Interviewer: What is the target?

Designer: It is a LysM peptidoglycan-binding domain-containing protein from Bacillota, possibly just one domain of it. The binder is an antibody Fv with a heavy chain (HC) and a light chain (LC), each numbered sequentially.

Interviewer: The target sequence is: MEYLIYRVRKGENAEDVARKTGVAARRICALNNCREEQIEEGVRLLIAQAEGREYVVRPFDSLSSVARRFNVSEKHILENNALTSPTLFIGQKLYV

The starting antibody is: VH: EVQLQQSGAELVKPGASVKLSCTASGFTLTDFLIHWVKQRPEKGLEWIGRIDPEDGDTKYDPKFQDKATITADTSSNTAYLQLSSLTSEDTAVYYCAGQQVIPLKYWGQGTTLTVSS VL: DIQMTQSPASLSASVGETVTITCRASGNINNNLAWYQQKQGKSPQLLVYNADKLADGVPSRFSGSGSGTQYSLKINSLQPEDFGSYYCQHYSKKSRTFGGGTKLEIK

In silico complex, binder last:
Amino acid sequence: MEYLIYRVRKGENAEDVARKTGVAARRICALNNCREEQIEEGVRLLIAQAEGREYVVRPFDSLSSVARRFNVSEKHILENNALTSPTLFIGQKLYV
Amino acid sequence: EVQLQQSGAELVKPGASVKLSCTASGFTLTDFLIHWVKQRPEKGLEWIGRIDPEDGDTKYDPKFQDKATITADTSSNTAYLQLSSLTSEDTAVYYCAGQQVIPLKYWGQGTTLTVSS
Amino acid sequence: DIQMTQSPASLSASVGETVTITCRASGNINNNLAWYQQKQGKSPQLLVYNADKLADGVPSRFSGSGSGTQYSLKINSLQPEDFGSYYCQHYSKKSRTFGGGTKLEIK
């Protein structure tokens, strides 16, 4: 994970910050222990950006096959993508 | 570690002005909104105002709008509280405090101001 | 501006007791409320934010509750280190106001 401090700019809401940082508003709020309406001009947010390549899950992929393909551990994929289950879905986005 | 270090105690005469400082260490001042809080023993905590050190934008409680001026100097990593036309009512401990999104989590140690003839 | 009325102003209790401190806002603050503890001669420290969330490192015997205009801080099974002053503060919109404080004393 790469971390940065994001200063909310004039007129920005949670969705604007999410768009600019590439991190879902829900995840930003969870990390900062805040509600979306508390994201207003001047507030400083800790943003955790996933590192690595974006990969879209294909038919017949498993956690182990994706880990092997990108030469990373299954644990790395689970932690880097905040996954609680090894089950992958076709079309799911992963950062490897 | 995030620390806010405040200037030492001040003894000043009525009618004077004073400038109190709050220096950040272990972080950059612009990573926070910086608040100032007044505490007289019998009055509890009173919010004075805050500054965004990035652009200098300030907000004040109306009670302090003509008394207090909050500034920041990013090159010295220091925020300031200037108090003018001092009276005995200004005798208090003054705190600076830092905010990101959660309310005032980081507090300086306080500066005692005594206004006396 | 939203005013905060905190009660009681002082409270005496023994170690092991449970106490409750309340704050009332003059208007809805939508759970934008914090509780601070201040020990004699020390800076205030954040205990609770957003009405019911404990700050890091705060013991679970502390709990916040409330909504709208009515909020409470509960301290279960008081410990010797819990005596001191307690302040609520709203941060709804752009203004901030502290409650008048509660001095919690032994006995």

Where is the site?

Designer: It spans target strand residues Ile5, Arg7 and Gly42 to Leu45, helical Asn32 and Gln38, and loop residues Asn33 to Arg35, Glu40 and Glu41. All structures and outcomes here come from comparing computed interfaces, not from measurement.

Interviewer: The first round combines HC P53G, HC V101N and LC Y49W. What do the original residues touch?

Designer: HC Pro53 grazes target Arg44, HC Val101 packs on target Asn32, Cys34, Val43 and Leu45, and LC Tyr49 rests on target Asn33. The mutant ranks lower, and its placement on the target becomes uncertain. A polar side chain may suit the valine's largely nonpolar patch poorly, but any of the mutations could be responsible.

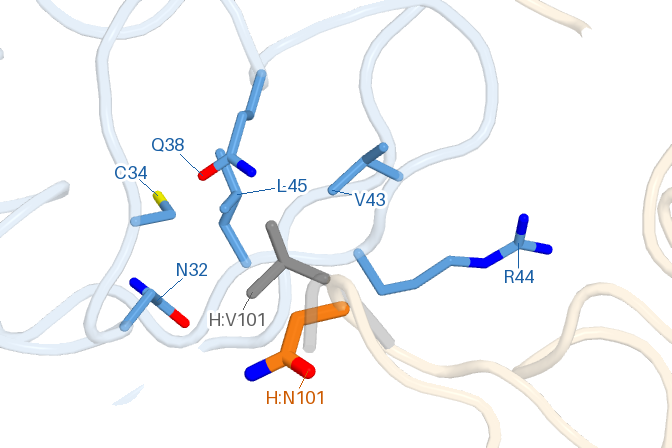
HC V101N near target Asn32, Cys34, Gln38 and Val43 to Leu45, with the old side chain gray, the new one orange and the target blue. Dashes in these pictures mark polar contacts in a single prediction; the text goes by what most predictions agree on, which may be fewer bonds.

Interviewer: What about LC Y49F, at that framework contact with target Asn33?

Designer: Predicted binding is stronger, and this becomes the parent sequence. Phenylalanine still packs on Asn33, suggesting that the ring does the work and the hydroxyl is an unnecessary polar group to bury.

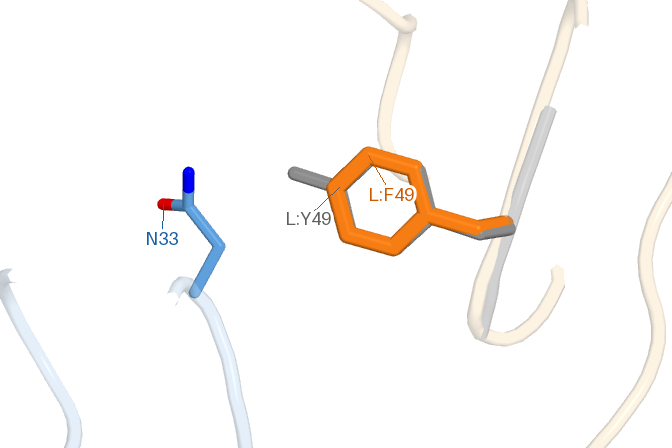
LC Y49F beside target Asn33.

Interviewer: And LC K93G, in CDR-L3?

Designer: LC Lys93 has no steady target contact. The modelled interface is essentially unchanged, so the parent sequence stays. Glycine makes no steady contact either.

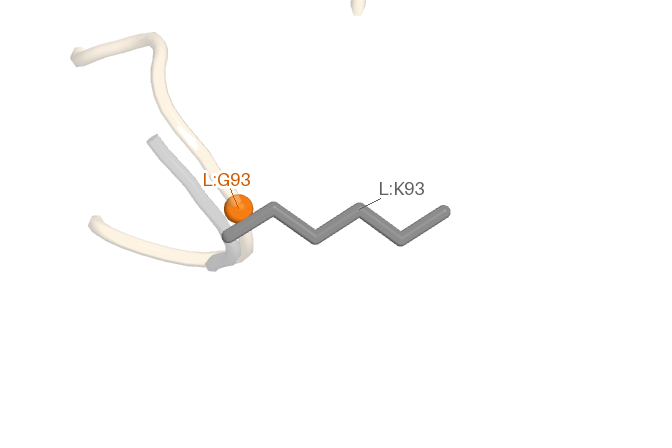
LC K93G, with no target residue near enough to draw.

Interviewer: Suppose LC K93G comes with HC P103N, in CDR-H3?

Designer: Neither original residue steadily touches the target. The pair brings a predicted gain, and both are carried forward. The new residues also stay clear, while HC Gln100 loses its backbone hydrogen bond and packing with target Arg44, and HC Val101 leaves target Val43. These contacts don't explain the gain. Since K93G alone is neutral, replacing the proline may help the loop settle, though perhaps only alongside the glycine.

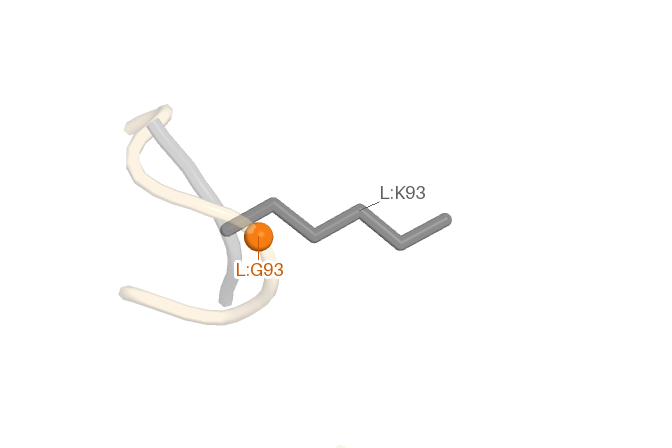
LC K93G, with no target residue within drawing range.

Interviewer: How do LC N30A and LC K94R fare?

Designer: LC Asn30 hydrogen-bonds to target Arg35 through its backbone, and LC Lys94 has no steady contact. The pair ranks about level and is not kept. Alanine preserves the backbone bond and arginine finds no partner, though LC Asn50 loses its bond to the backbone of target Asn33.

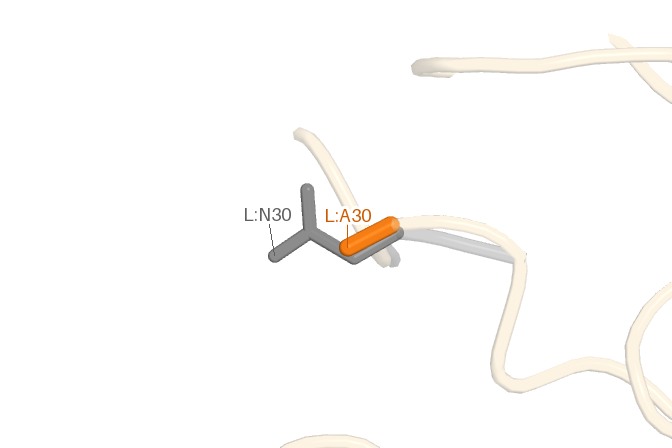
LC N30A, with no target residue close enough to show.

Interviewer: Next come HC D55E and HC V101L.

Designer: HC Asp55 forms a salt bridge with target Arg7 and lies near the like-charged target Glu41. HC Val101 now packs on target Asn32 and Cys34. The modelled interface deteriorates sharply. Glu55 only packs on Arg7, with HC Glu54 taking over the bridge, and Leu101 touches Asn32 and Leu45. Either longer side chain may disturb a close fit.

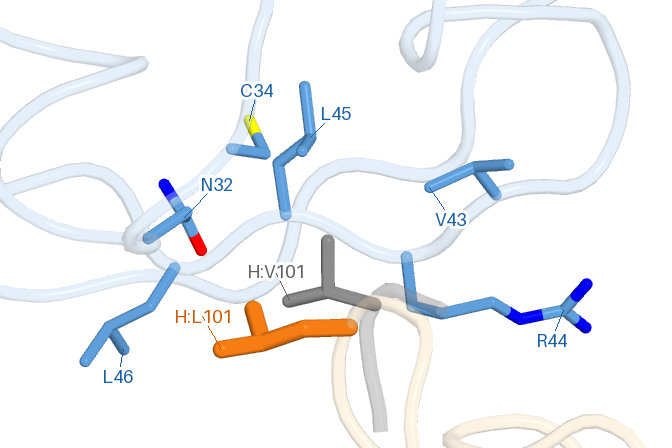
HC V101L among target Asn32, Cys34 and Val43 to Leu46.

Interviewer: What happens with HC E54Y and HC I102E?

Designer: HC Glu54 packs on target Arg7, and HC Ile102 on target Gln38. Predicted binding is much weaker. Tyrosine keeps the Arg7 contact, but Glu102 lands near target Glu40. Repulsion between those acids is plausible, as is a cost for removing negative charge beside Arg7.

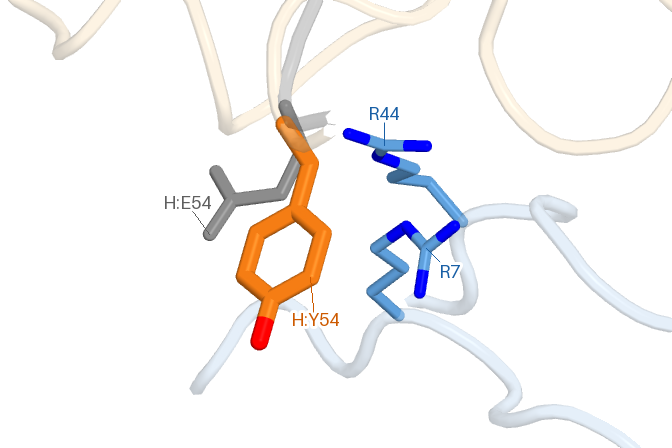
HC E54Y near target Arg7 and Arg44.

Interviewer: And HC F32A, L33Y and V101I together?

Designer: HC Phe32 brushes target Arg44, HC Leu33 brushes target Gly42 and Arg44, and HC Val101 sits on target Asn32 and Cys34. The predicted loss is large. Ala32 and Ile101 keep similar contacts, while Tyr33 packs on Gly42 and hydrogen-bonds to the backbone of target Glu41. Crowding or lost support within CDR-H1 may outweigh that new bond.

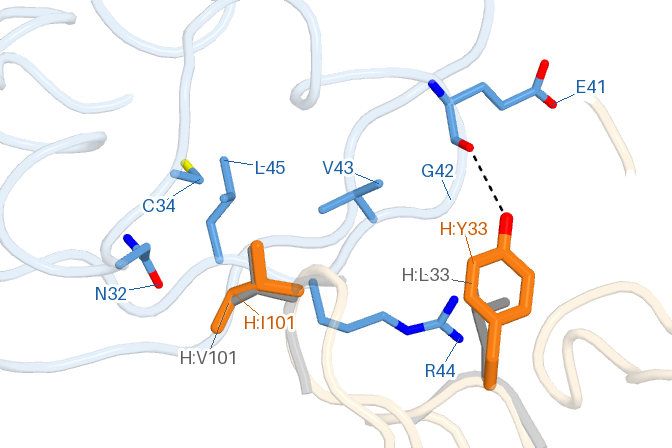
HC V101I and L33Y with target Asn32, Cys34 and Glu41 to Leu45.

Interviewer: What does HC D52N do alone?

Designer: HC Asp52 forms salt bridges with target Arg7 and Arg44. The mutant ranks lower. Asparagine only hydrogen-bonds to Arg44, and HC Asp55 loses its Arg7 bridge. HC Glu54 picks up bridges to target Arg7 and Arg9, apparently without compensating. Because the shape barely changes, the missing charge is the likely cause.

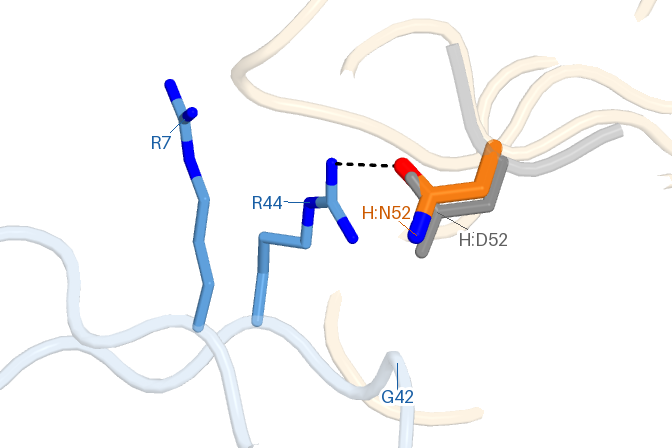
HC D52N with target Arg7, Gly42 and Arg44.

Interviewer: And HC D52P, replacing the same bridging aspartate?

Designer: Predicted binding is weaker here too. Proline hardly reaches target Arg44, and HC Asp55 again loses target Arg7, although HC Glu54 now pairs with Arg44. Both substitutions suggest that an acid at HC 52 organizes this charged cluster.

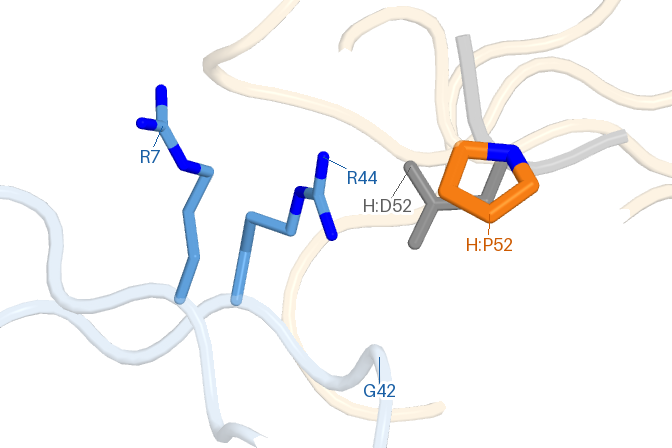
HC D52P with target Arg7, Gly42 and Arg44.

Interviewer: How about HC V101F, where valine meets target Asn32 and Cys34?

Designer: The modelled interface deteriorates. Yet phenylalanine keeps those contacts, adds target Gln38, Val43 and Leu45, and makes a backbone hydrogen bond with target Arg44. The wider contact doesn't explain the loss. Perhaps the bulk shifts the antibody, since HC Glu54 also gains bridges to target Arg7 and Arg9.

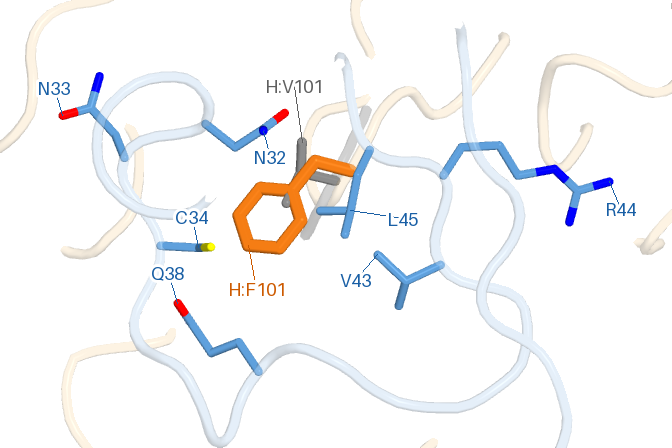
HC V101F amid target Asn32 to Cys34, Gln38 and Val43 to Leu45.

Interviewer: Then HC T30S with HC L33I?

Designer: HC Thr30 bonds to target Arg44 through its backbone, and HC Leu33 lightly touches target Gly42 and Arg44. There is no clear predicted change, so the parent sequence stands. Both conservative replacements keep those contacts, though LC Asn50 loses its bond to target Asn33.

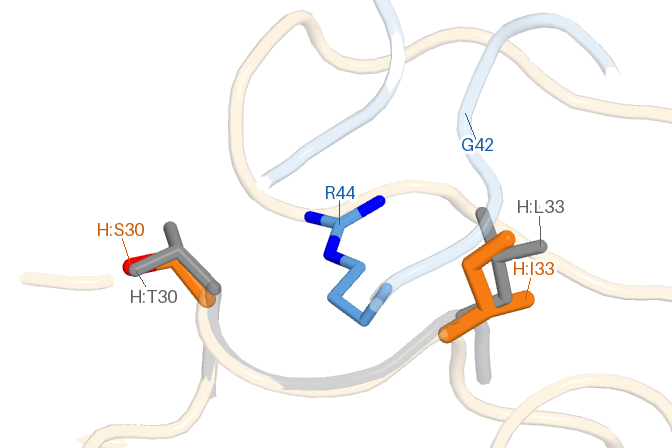
HC L33I and T30S near target Gly42 and Arg44.

Interviewer: What about LC N30H and LC K94I?

Designer: LC Asn30 has its backbone bond to target Arg35, and LC Lys94 has no steady partner. The ranking hardly moves, and neither is adopted. Histidine keeps the bond, as alanine does, and isoleucine stays clear. Side-chain identity seems to matter little at either position.

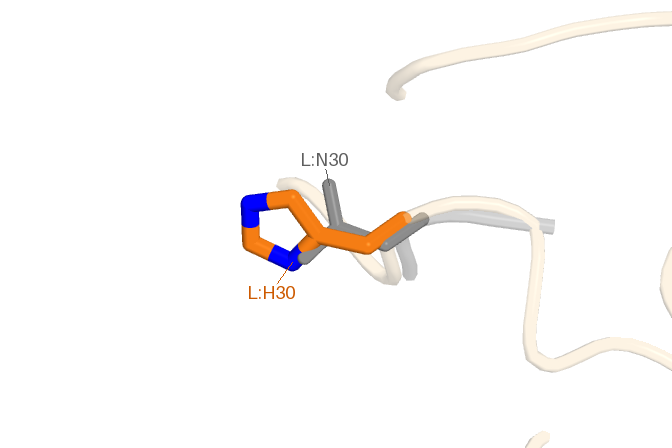
LC N30H, with no target residue near enough to appear.

Interviewer: This round pairs HC L33F with LC N50F.

Designer: HC Leu33 skims target Gly42 and Arg44, while LC Asn50 hydrogen-bonds to target Gln38 and the Asn33 backbone. The design ranks far lower. Phe33 packs on Gly42, and Phe50 covers target Asn33 to Arg35 and Gln38 without those bonds. Buried polar groups left unpaired could be costly, as could the added bulk at HC 33.

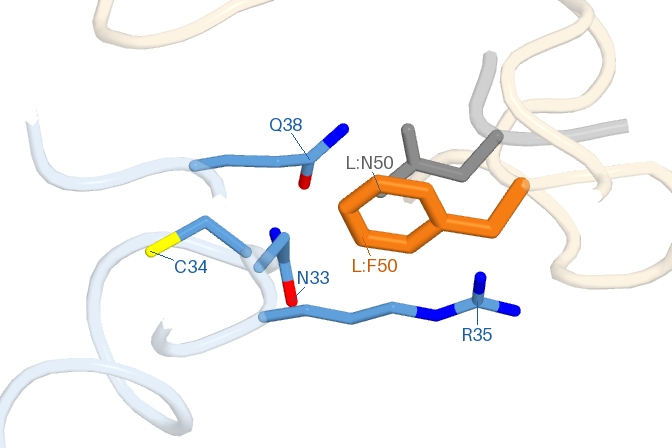
LC N50F against target Asn33, Cys34, Arg35 and Gln38.

Interviewer: What comes of HC D31M, HC I102L and LC R96Y?

Designer: HC Asp31 packs on target Ile5, HC Ile102 packs on target Gln38, and LC Arg96 has no steady contact. The modelled interface improves, making this the parent sequence. Met31 just grazes target Ile5 and Arg44, Leu102 keeps Gln38, and Tyr96 has no steady contact. The contacts offer little explanation, and no single mutation can take the credit.

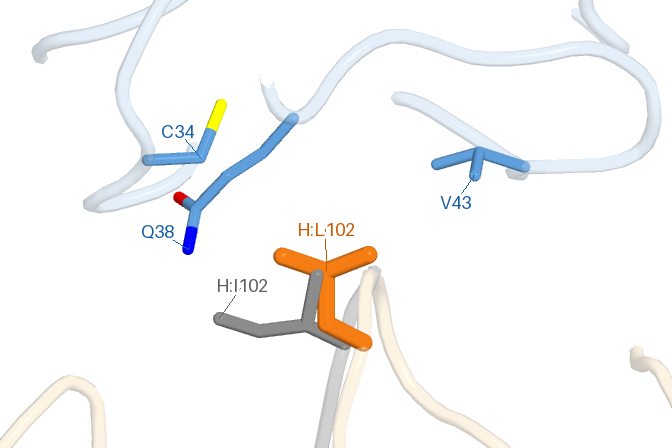
HC I102L near target Cys34, Gln38 and Val43.

Interviewer: And HC L33Y by itself?

Designer: In this parent sequence, HC Leu33 packs on target Gly42. The mutation causes a large predicted loss. Tyrosine still packs there, while HC Glu54 gains bridges to target Arg7 and Arg9. A ring is probably too bulky this close to the target's backbone, which fits the losses in both earlier aromatic combinations and the tolerance of isoleucine.

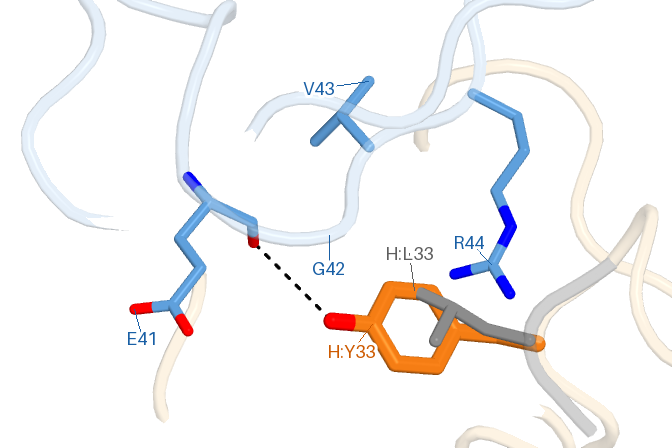
HC L33Y beside target Glu41 to Arg44.

Interviewer: What about HC D55F, HC L102W and LC F49W?

Designer: HC Asp55 bridges to target Arg7, HC Leu102 rests on target Gln38, and LC Phe49 on target Asn33. Predicted binding is far weaker, and the antibody no longer docks in a reliable position. Losing the acid or accommodating larger rings could each be responsible.

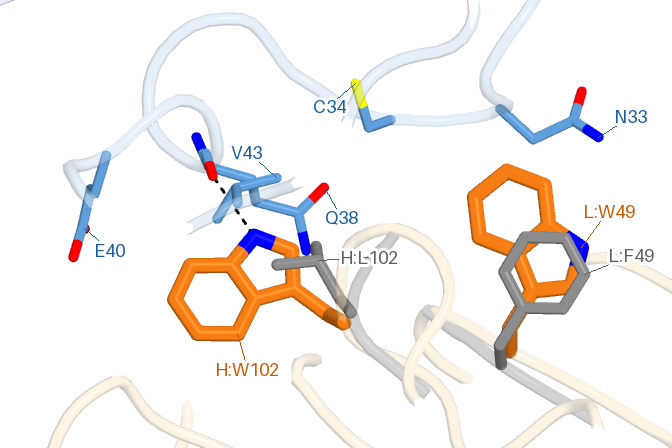
HC L102W and LC F49W with target Asn33, Cys34, Gln38, Glu40 and Val43.

Interviewer: Which design is best overall?

Designer: The one carrying HC D31M, I102L and P103N with LC Y49F, K93G and R96Y. It ranks far higher than the start, and its interface is confidently predicted.

Its sequence is: VH: EVQLQQSGAELVKPGASVKLSCTASGFTLTMFLIHWVKQRPEKGLEWIGRIDPEDGDTKYDPKFQDKATITADTSSNTAYLQLSSLTSEDTAVYYCAGQQVLNLKYWGQGTTLTVSS VL: DIQMTQSPASLSASVGETVTITCRASGNINNNLAWYQQKQGKSPQLLVFNADKLADGVPSRFSGSGSGTQYSLKINSLQPEDFGSYYCQHYSGKSYTFGGGTKLEIK

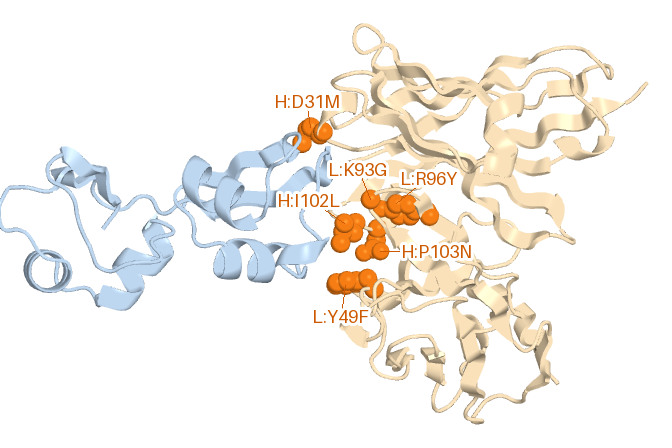
The final complex, with the target pale blue, the binder pale orange and side chains that differ from the start as orange spheres.

Interviewer: So what does this target want from a binder?

Designer: The predictions favor aspartates at HC 52 and 55 facing target Arg7, with Asp52 also engaging Arg44 and HC Glu54 alongside. They favor aliphatic side chains at HC 33 against target Gly42, at HC 101 against Asn32 and at HC 102 against Gln38. LC 49 does best with phenylalanine on target Asn33, while the asparagines at LC 32 and 50 supply hydrogen bonds around target Asn33, Arg35 and Gln38. Position 30 in each chain bonds through its backbone and tolerates the substitutions tried.

The clearest things to avoid are an uncharged HC 52 and bulky rings at HC 33 or 101. Tryptophan at LC 49, a ring at LC 50 and an acid at HC 102 also look unfavorable, though only in combinations. Throughout, the predictions favor a close, chemically matched fit over simply adding contacts.